The target is an SCP domain-containing protein from Alphaproteobacteria.

Target sequence: MRAVSLLMVAALWGGLAQVGPVVAQGHDDNGNVAYVFDLINAEREDRGCDPLNFDPRLARAAQRHADAMARQNFFAHKGPDGTSAGQRAISSGYRWIMVAENIAAGHMRPDDVVEGWMNSPGHRANILSCTLTDTGIALSYQPDDRPLPGQRQAYRWYWVQVFARPAR

Starting binder sequence: MVKLKKIKFDGDTALIEYPSKIDGKPRVIHVHIEKKNGKFYAIVELSPDSKQIVYVKDKEELKEFLEELKKLLEQ

A model of the two together, with the target as the first chain:
Amino acid sequence: MRAVSLLMVAALWGGLAQVGPVVAQGHDDNGNVAYVFDLINAEREDRGCDPLNFDPRLARAAQRHADAMARQNFFAHKGPDGTSAGQRAISSGYRWIMVAENIAAGHMRPDDVVEGWMNSPGHRANILSCTLTDTGIALSYQPDDRPLPGQRQAYRWYWVQVFARPAR
Amino acid sequence: MVKLKKIKFDGDTALIEYPSKIDGKPRVIHVHIEKKNGKFYAIVELSPDSKQIVYVKDKEELKEFLEELKKLLEQ
């Protein structure tokens, strides 16, 4: 499915002033990160939690890890430099009293990613923790990805969601 | 159905036990407490693909966190 078309009728708006950064979108994702963000907040609202705020610092931490998994062909919370999600958030300028991370691979569609997380008690627990206040979400697509050890097919799509509550 | 049992600190570990909704069998989540730069953190590996790290000031905060987490896992 594509988010279409901001048809290039927008050629008449080609000089339209930038209204600000596209905060909720990851690189090359065609709005898929923003859609996962909306789906996650819908799940939280159904449970009675406040919606998460999308945080660019957490998004950068998530993106670096998604890219690392894709480029270095691994699937784990521990980064290749030994870092945890919490250390990656700090390195992106986010100081926290709580941090959490969900990862997924092999799903292109936002609906599939969120459904998979919600059907897993551990992933669901992160999503539905009302004490978490901020999130960043990232997708890395590696079209020439290779299978991980012990797998028959490459994942190609790597998803990371980092959640946090700030120290302040 | 599993009720939250007494939290047992064996040095730097606490346990949560809950029944899996998939097969009804007991699951155990290990919570490791780590001191880093003078702060204490509870480290929870909920599954291979989902994780939490929480600043924990004292045993009361830890208990509250574990009770809420157990409720979430049981949903």
């Amino acid at each position: 499915m594509r988010a279409v078309s901001l048809l290039m009728v927008a050629a008449l708006w080609g000089g339209l002033a930038q209204v600000g950064p596209v905060v909720a979108q990851g690189h090359d994702d065609n709005g898929n990160v923003a859609y996962v963000f909306d789906l996650i907040n819908a799940e939280r609202e159904d449970r009675g939690c406040d919606p998460l705020n999308f945080d660019p610092r957490l998004a950068r931490a998530a993106q670096r890890h998604a890219d690392a998994m894709a480029r270095q062909n691994f699937f784990a919370h521990k980064g290749p430099d030994g870092t945890s999600a919490g250390q990656r958030a700090i390195s992106s300028g986010y100081r926290w009293i709580m941090v959490a991370e969900n990862i997924a691979a092999g799903h292109m569609r936002p609906d599939d990613v969120v459904e998979g997380w919600m059907n897993s008690p551990g992933h669901r627990a992160n999503i539905l923790s009302c004490t978490l206040t901020d999130t960043g979400i990232a997708l890395s697509y590696q079209p020439d990805d290779r299978p991980l050890p012990g797998q028959r097919q490459a994942y190609r799509w790597y998803w990371v969601q980092v959640f946090a509550r700030p120290a302040r | 159905m599993v009720k939250l049992k007494k939290i047992k600190f064996d040095g730097d570990t606490a346990l949560i036990e809950y029944p899996s909704k998939i097969d009804g069998k007991p699951r155990v989540i290990h919570v490791h407490i780590e001191k880093k730069n003078g702060k204490f953190y509870a480290i929870v590996e909920l599954s291979p693909d989902s994780k939490q790290i929480v600043y924990v000031k004292d045993k009361e905060e830890l208990k509250e966190f574990l009770e809420e987490l157990k409720k979430l896992l049981e949903q």

Every structure and every statement about binding here comes from prediction, not measurement.

## L69Y/L73A/Q75W

What does L69Y/L73A/Q75W do at the binder's C-terminal end? Predicted binding is greatly reduced, and the starting design remains the baseline. Originally, L73 rests on target P121, while L69 grazes target A125 and Q75 grazes target R47, R124 and L128. The mutant has no reliable pose, so lost packing or crowding by the new rings can only be suspected.

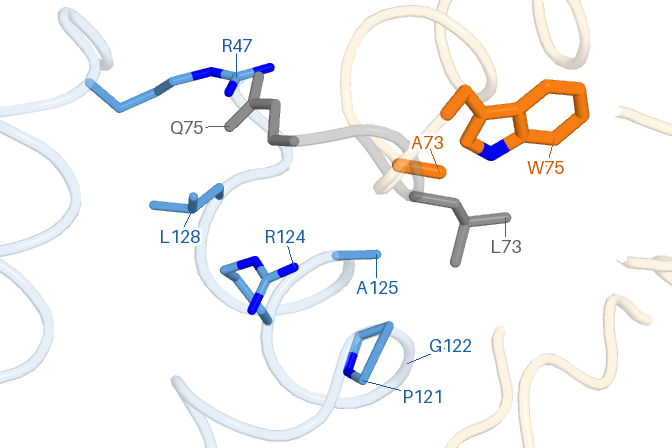
L73A and Q75W near target R47, P121, R124 and L128, with old side chains gray, new ones orange and target residues blue. Here and below, any dashes link polar atoms that lie close in one sampled model; the discussion ignores those that don't recur across predictions.

## L46I/I53R

How does L46I/I53R fare in the binder's strands? It scores far below the baseline and is dropped. L46 lies against target G122, and I53 against target W96 and V99. The model cannot place the mutant with confidence. Arginine may suit that nonpolar patch poorly, but isoleucine's different branching could also matter.

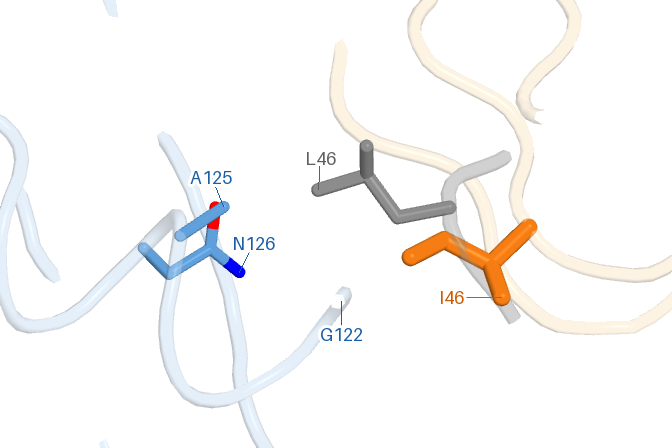
L46I, laid onto the earlier pose, near target G122, A125 and N126.

## P48D/D49T

What happens with P48D/D49T in a binder loop? The pair is expected to enhance affinity greatly and becomes the baseline. Position 48 only brushes target H77, before and after. T49 keeps aspartate's packing on target F75 and I103 and its backbone hydrogen bonds, but trades packing on target H123 for a further hydrogen bond to it. That bond may help, as may freeing the loop from proline. Binder Q75 also gains a hydrogen bond to target R47.

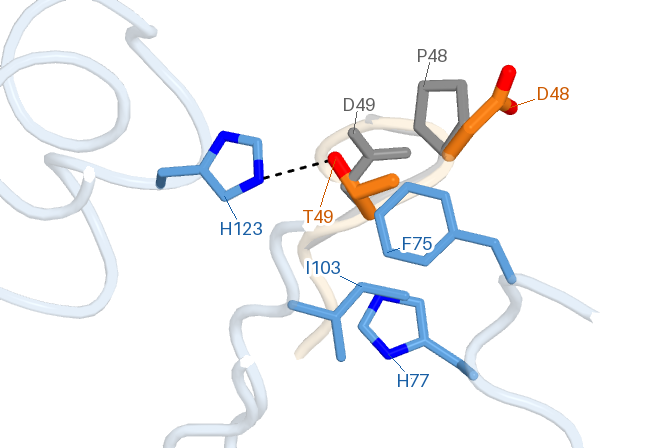
P48D and D49T beside target F75, H77, I103 and H123.

## Y41L/S50Q

What is the effect of Y41L/S50Q? The mutant is much less likely to bind, by the model, and is discarded. In the baseline, Y41 leans on target W96, while S50 fits against target G122 and H123 and makes a backbone hydrogen bond to target H77. Glutamine may be too long for that space, though with no dependable pose the cause stays open.

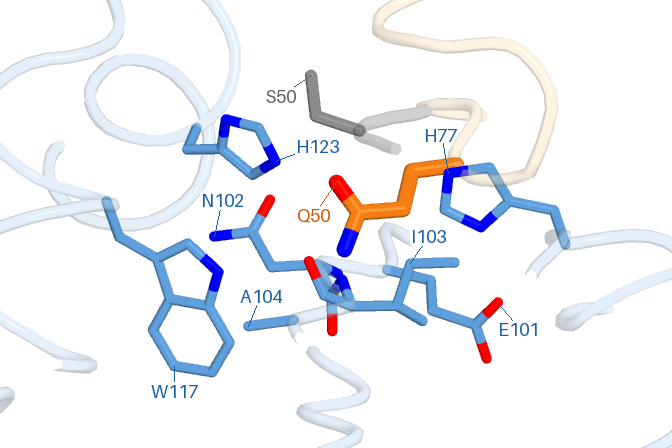
S50Q, laid onto the earlier pose, near target H77, N102, W117 and H123.

## F65Y/Q75E

How does the binder respond to F65Y/Q75E? Predicted binding is improved, and both mutations are carried forward. On the binder's helix, Y65 settles against target M98, which phenylalanine hardly reached. E75 replaces a hydrogen bond to target R47 with salt bridges to R47 and R124, a natural match of opposite charges. Binder L72 adds a backbone hydrogen bond to target R124. Either mutation could supply the gain.

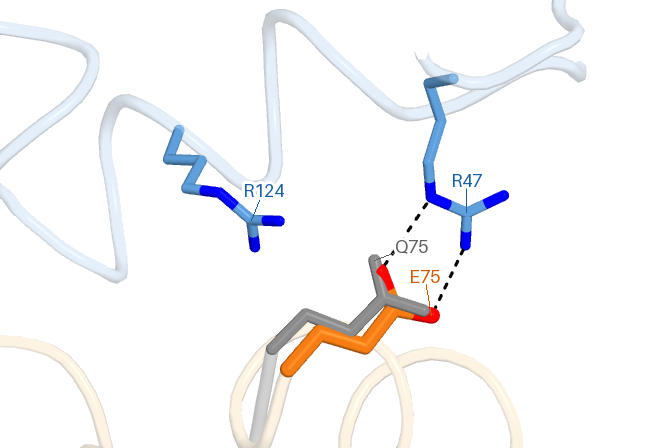
Q75E beside target R47 and R124.

## R27K/S50F

Where does R27K/S50F rank? Far lower, so the baseline stands. Strand position 27 has no lasting contact with the target as either residue. The binder adopts a different pose, with F50 against target A104, H107, V113, G116 and W117 instead of G122 and H123. This suggests that the ring does not fit where serine sat.

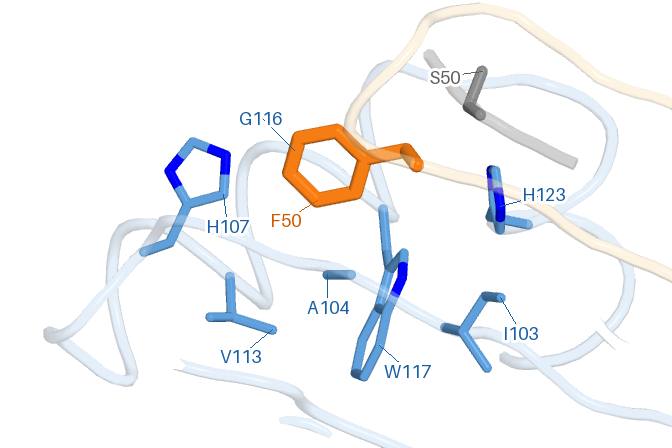
S50F, with the old binder laid onto the new pose, near target A104, H107, V113 and W117.

## Y18E/E75D

What follows from Y18E/E75D? The mutations are expected to reduce affinity and are not kept. Strand residue Y18 covers target P121, a contact that glutamate loses. The shorter D75 still pairs with target R47 but no longer with R124. Binder Y65 also leaves target M98, so several losses may contribute.

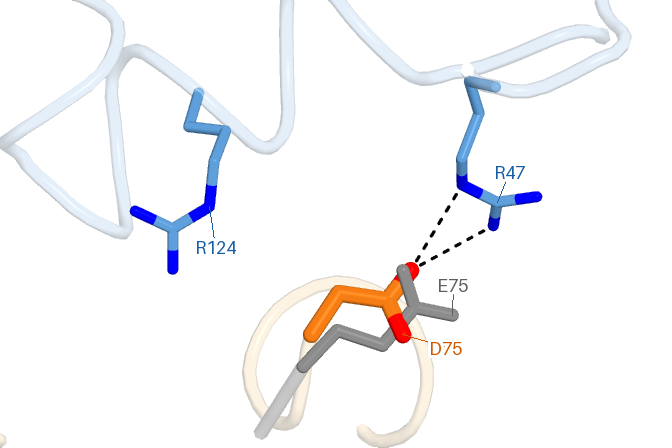
E75D beside target R47 and R124.

## Y18L/T49D/Q52L

What about Y18L/T49D/Q52L? Predicted binding is sharply reduced, and the baseline stays. L18 loses tyrosine's contact with target P121, and D49 gives up threonine's extra hydrogen bond to target H123. L52 still touches target A100 but cannot make glutamine's hydrogen bond to target N126. Binder S50 gains hydrogen bonds to target N102, G122 and N126, evidently without making up the difference.

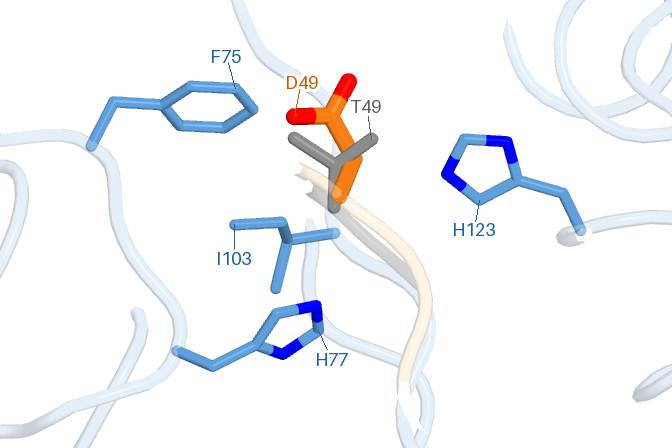
T49D beside target F75, H77, I103 and H123.

## I53L/E75I

How does I53L/E75I compare? Predicted binding is essentially unchanged, so the baseline is retained. L53 preserves the packing on target W96 and V99 and the backbone pairing with V99. I75 lies against target R47 in place of the salt bridges, and binder Y55 gains contact with target W96. Either the salt bridges are dispensable or the new packing offsets their loss.

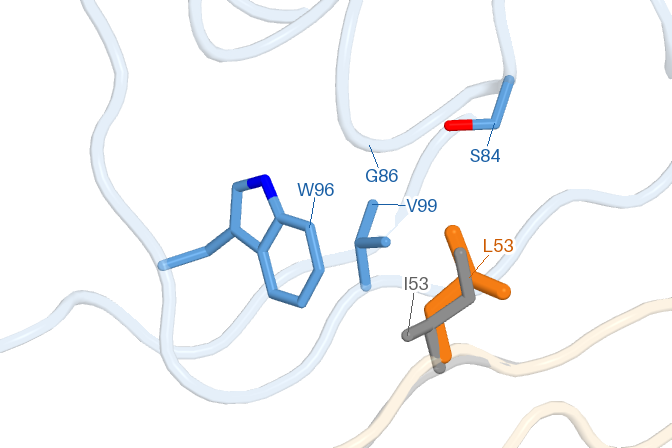
I53L near target S84, G86, W96 and V99.

## I22V/K51T/Q52M

What comes of I22V/K51T/Q52M? The mutant scores above the baseline and replaces it. In a binder loop, V22 loses isoleucine's contacts with target N119 and P121. T51, a residue that favors strands, keeps the backbone pairing with target E101 and now packs against it too. M52 gives up the hydrogen bond to target N126 but spans target M98 and A100. Binder Y65 and E68 also reach target T131. Closer packing along the paired strands may explain the gain, though no mutation is tested alone.

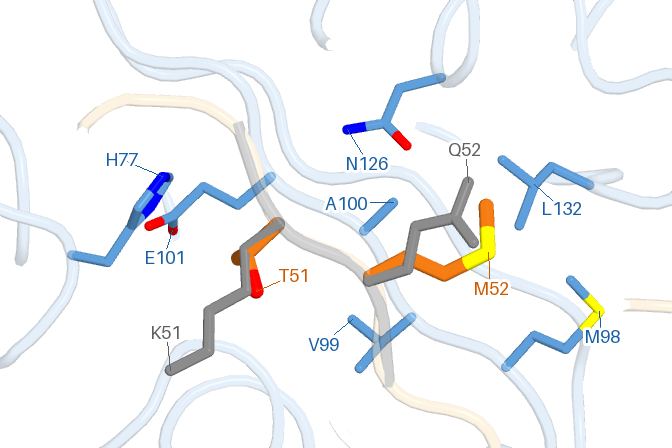
K51T and Q52M near target H77, M98, A100, E101 and N126.

## T49N/S50H

How does T49N/S50H turn out? It ranks lower and is set aside. N49 keeps threonine's contacts, including the hydrogen bond to target H123, and H50 adds hydrogen bonds to target G122 and N126. Farther away, binder V54 loses target M98 and binder L73 loses target A125. The larger residues may disturb the wider fit despite their local bonds.

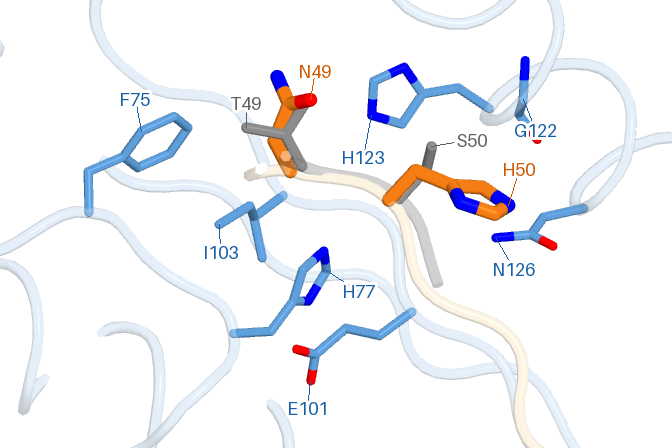
T49N and S50H near target F75, H77, G122, H123 and N126.

## L46V/T49V/L72E

What does the model make of L46V/T49V/L72E? This mutant is far less likely to bind, by its estimate, and is not adopted. V46 still meets target G122, but V49 lacks the hydroxyl for threonine's extra bond to target H123. L72 nestles among target A125, L128 and S129, whereas E72 only skims R47 and A125. Putting a charge in place of that nonpolar packing is a plausible cost.

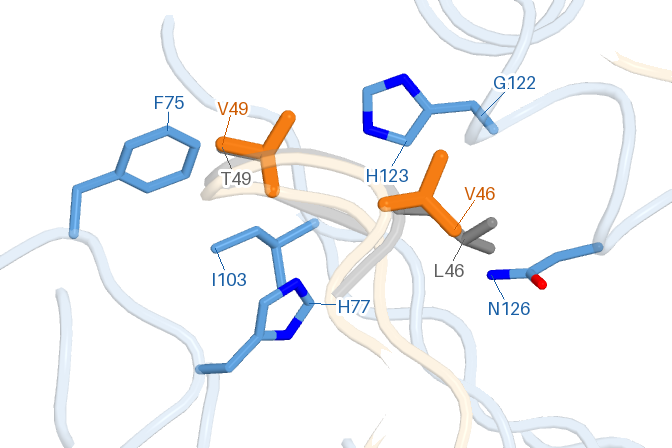
L46V and T49V near target F75, I103, G122 and H123.

## L46Q/E61Y

Does L46Q/E61Y alter the prediction? Yes, it is expected to reduce affinity greatly, and the baseline holds. Q46 loses leucine's contact with target G122. On the binder's helix, Y61 lies against target I97 and R165, where glutamate only grazed I97. The pose shifts, and binder S50, T51 and M52 each lose some packing, which probably outweighs the new contacts.

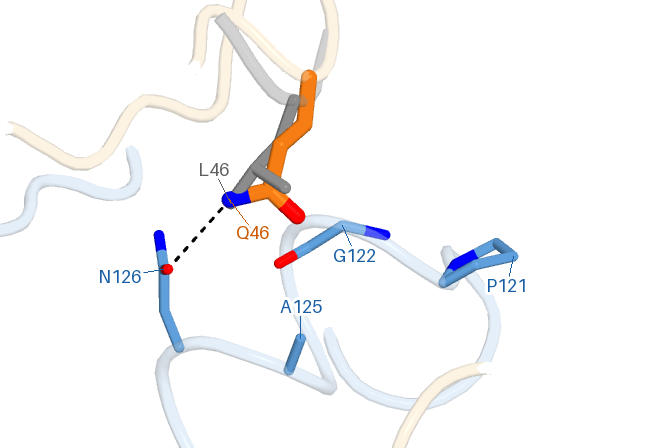
L46Q near target P121, G122, A125 and N126.

## L46Y/L73I

What is the result of L46Y/L73I? It ranks far lower and is not kept. Y46 extends beyond target G122 to A125 and N126. I73 stays on target P121 and gains a backbone hydrogen bond to R124, but leaves A125. Binder T51, Y55 and Y65 lose some contacts while others form, and this exchange does not clearly explain so large a drop.

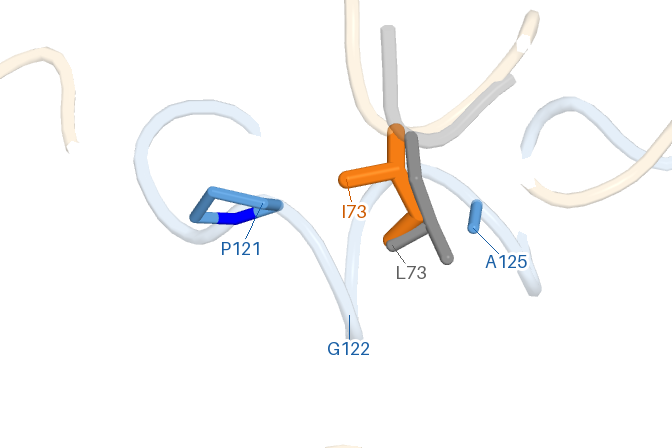
L73I beside target P121, G122 and A125.

## M52L/V54W

How does M52L/V54W perform on the pairing strand? It scores below the baseline, which stays. L52 contacts target M98 and A100 as methionine does, and W54, like valine, contacts M98. Elsewhere, binder S50, L72 and L73 lose contacts with target G122, R124 and A125, respectively. The changed shapes may ease the binder away from that target helix.

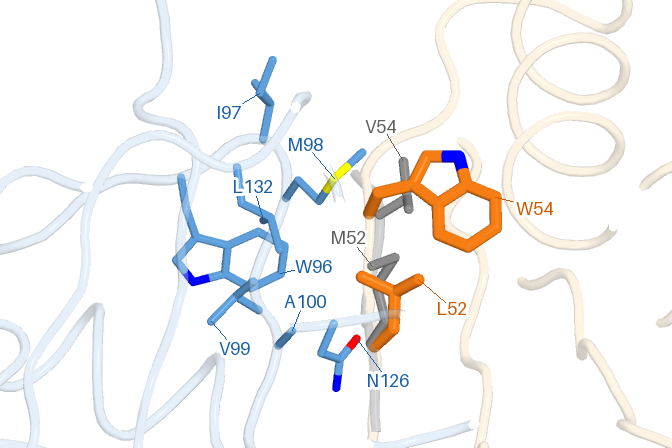
M52L and V54W near target W96, M98, V99 and A100.

## What the target wants

The best design carries I22V/P48D/D49T/K51T/Q52M/F65Y/Q75E and ranks far above the start, with a confidently predicted interface.

Final binder sequence: MVKLKKIKFDGDTALIEYPSKVDGKPRVIHVHIEKKNGKFYAIVELSDTSTMIVYVKDKEELKEYLEELKKLLEE

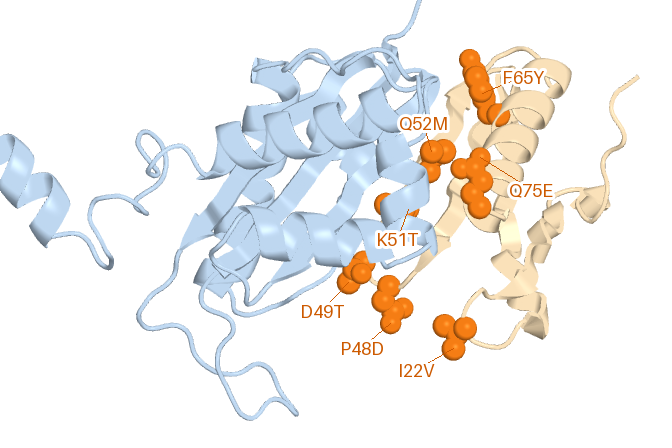
The final complex, with the target pale blue, the binder pale orange and side chains that differ from the start as orange spheres.

The predictions favor a binder whose backbone, from position 49 to 55, pairs with the target strand from I103 to I97. Along it, they prefer threonine at 49 beside target H123, a small serine at 50 and threonine at 51. Nonpolar residues follow over target W96 to A100: methionine at 52, isoleucine or perhaps leucine at 53, and valine at 54.

The target helix beginning at P121 is best met by binder Y18, L46, L72 and L73. Binder Y65 suits target M98 and T131. Glutamate at 75 complements target R47 and R124, although a mutant with isoleucine there scores about the same.

The predictions argue against enlarging binder residue 50, replacing Y18 or L46, or putting charge at 53 or 72. Because mutations always come in groups, each of these preferences is an inference. Added contacts alone do not ensure better predicted binding, especially when existing packing is lost.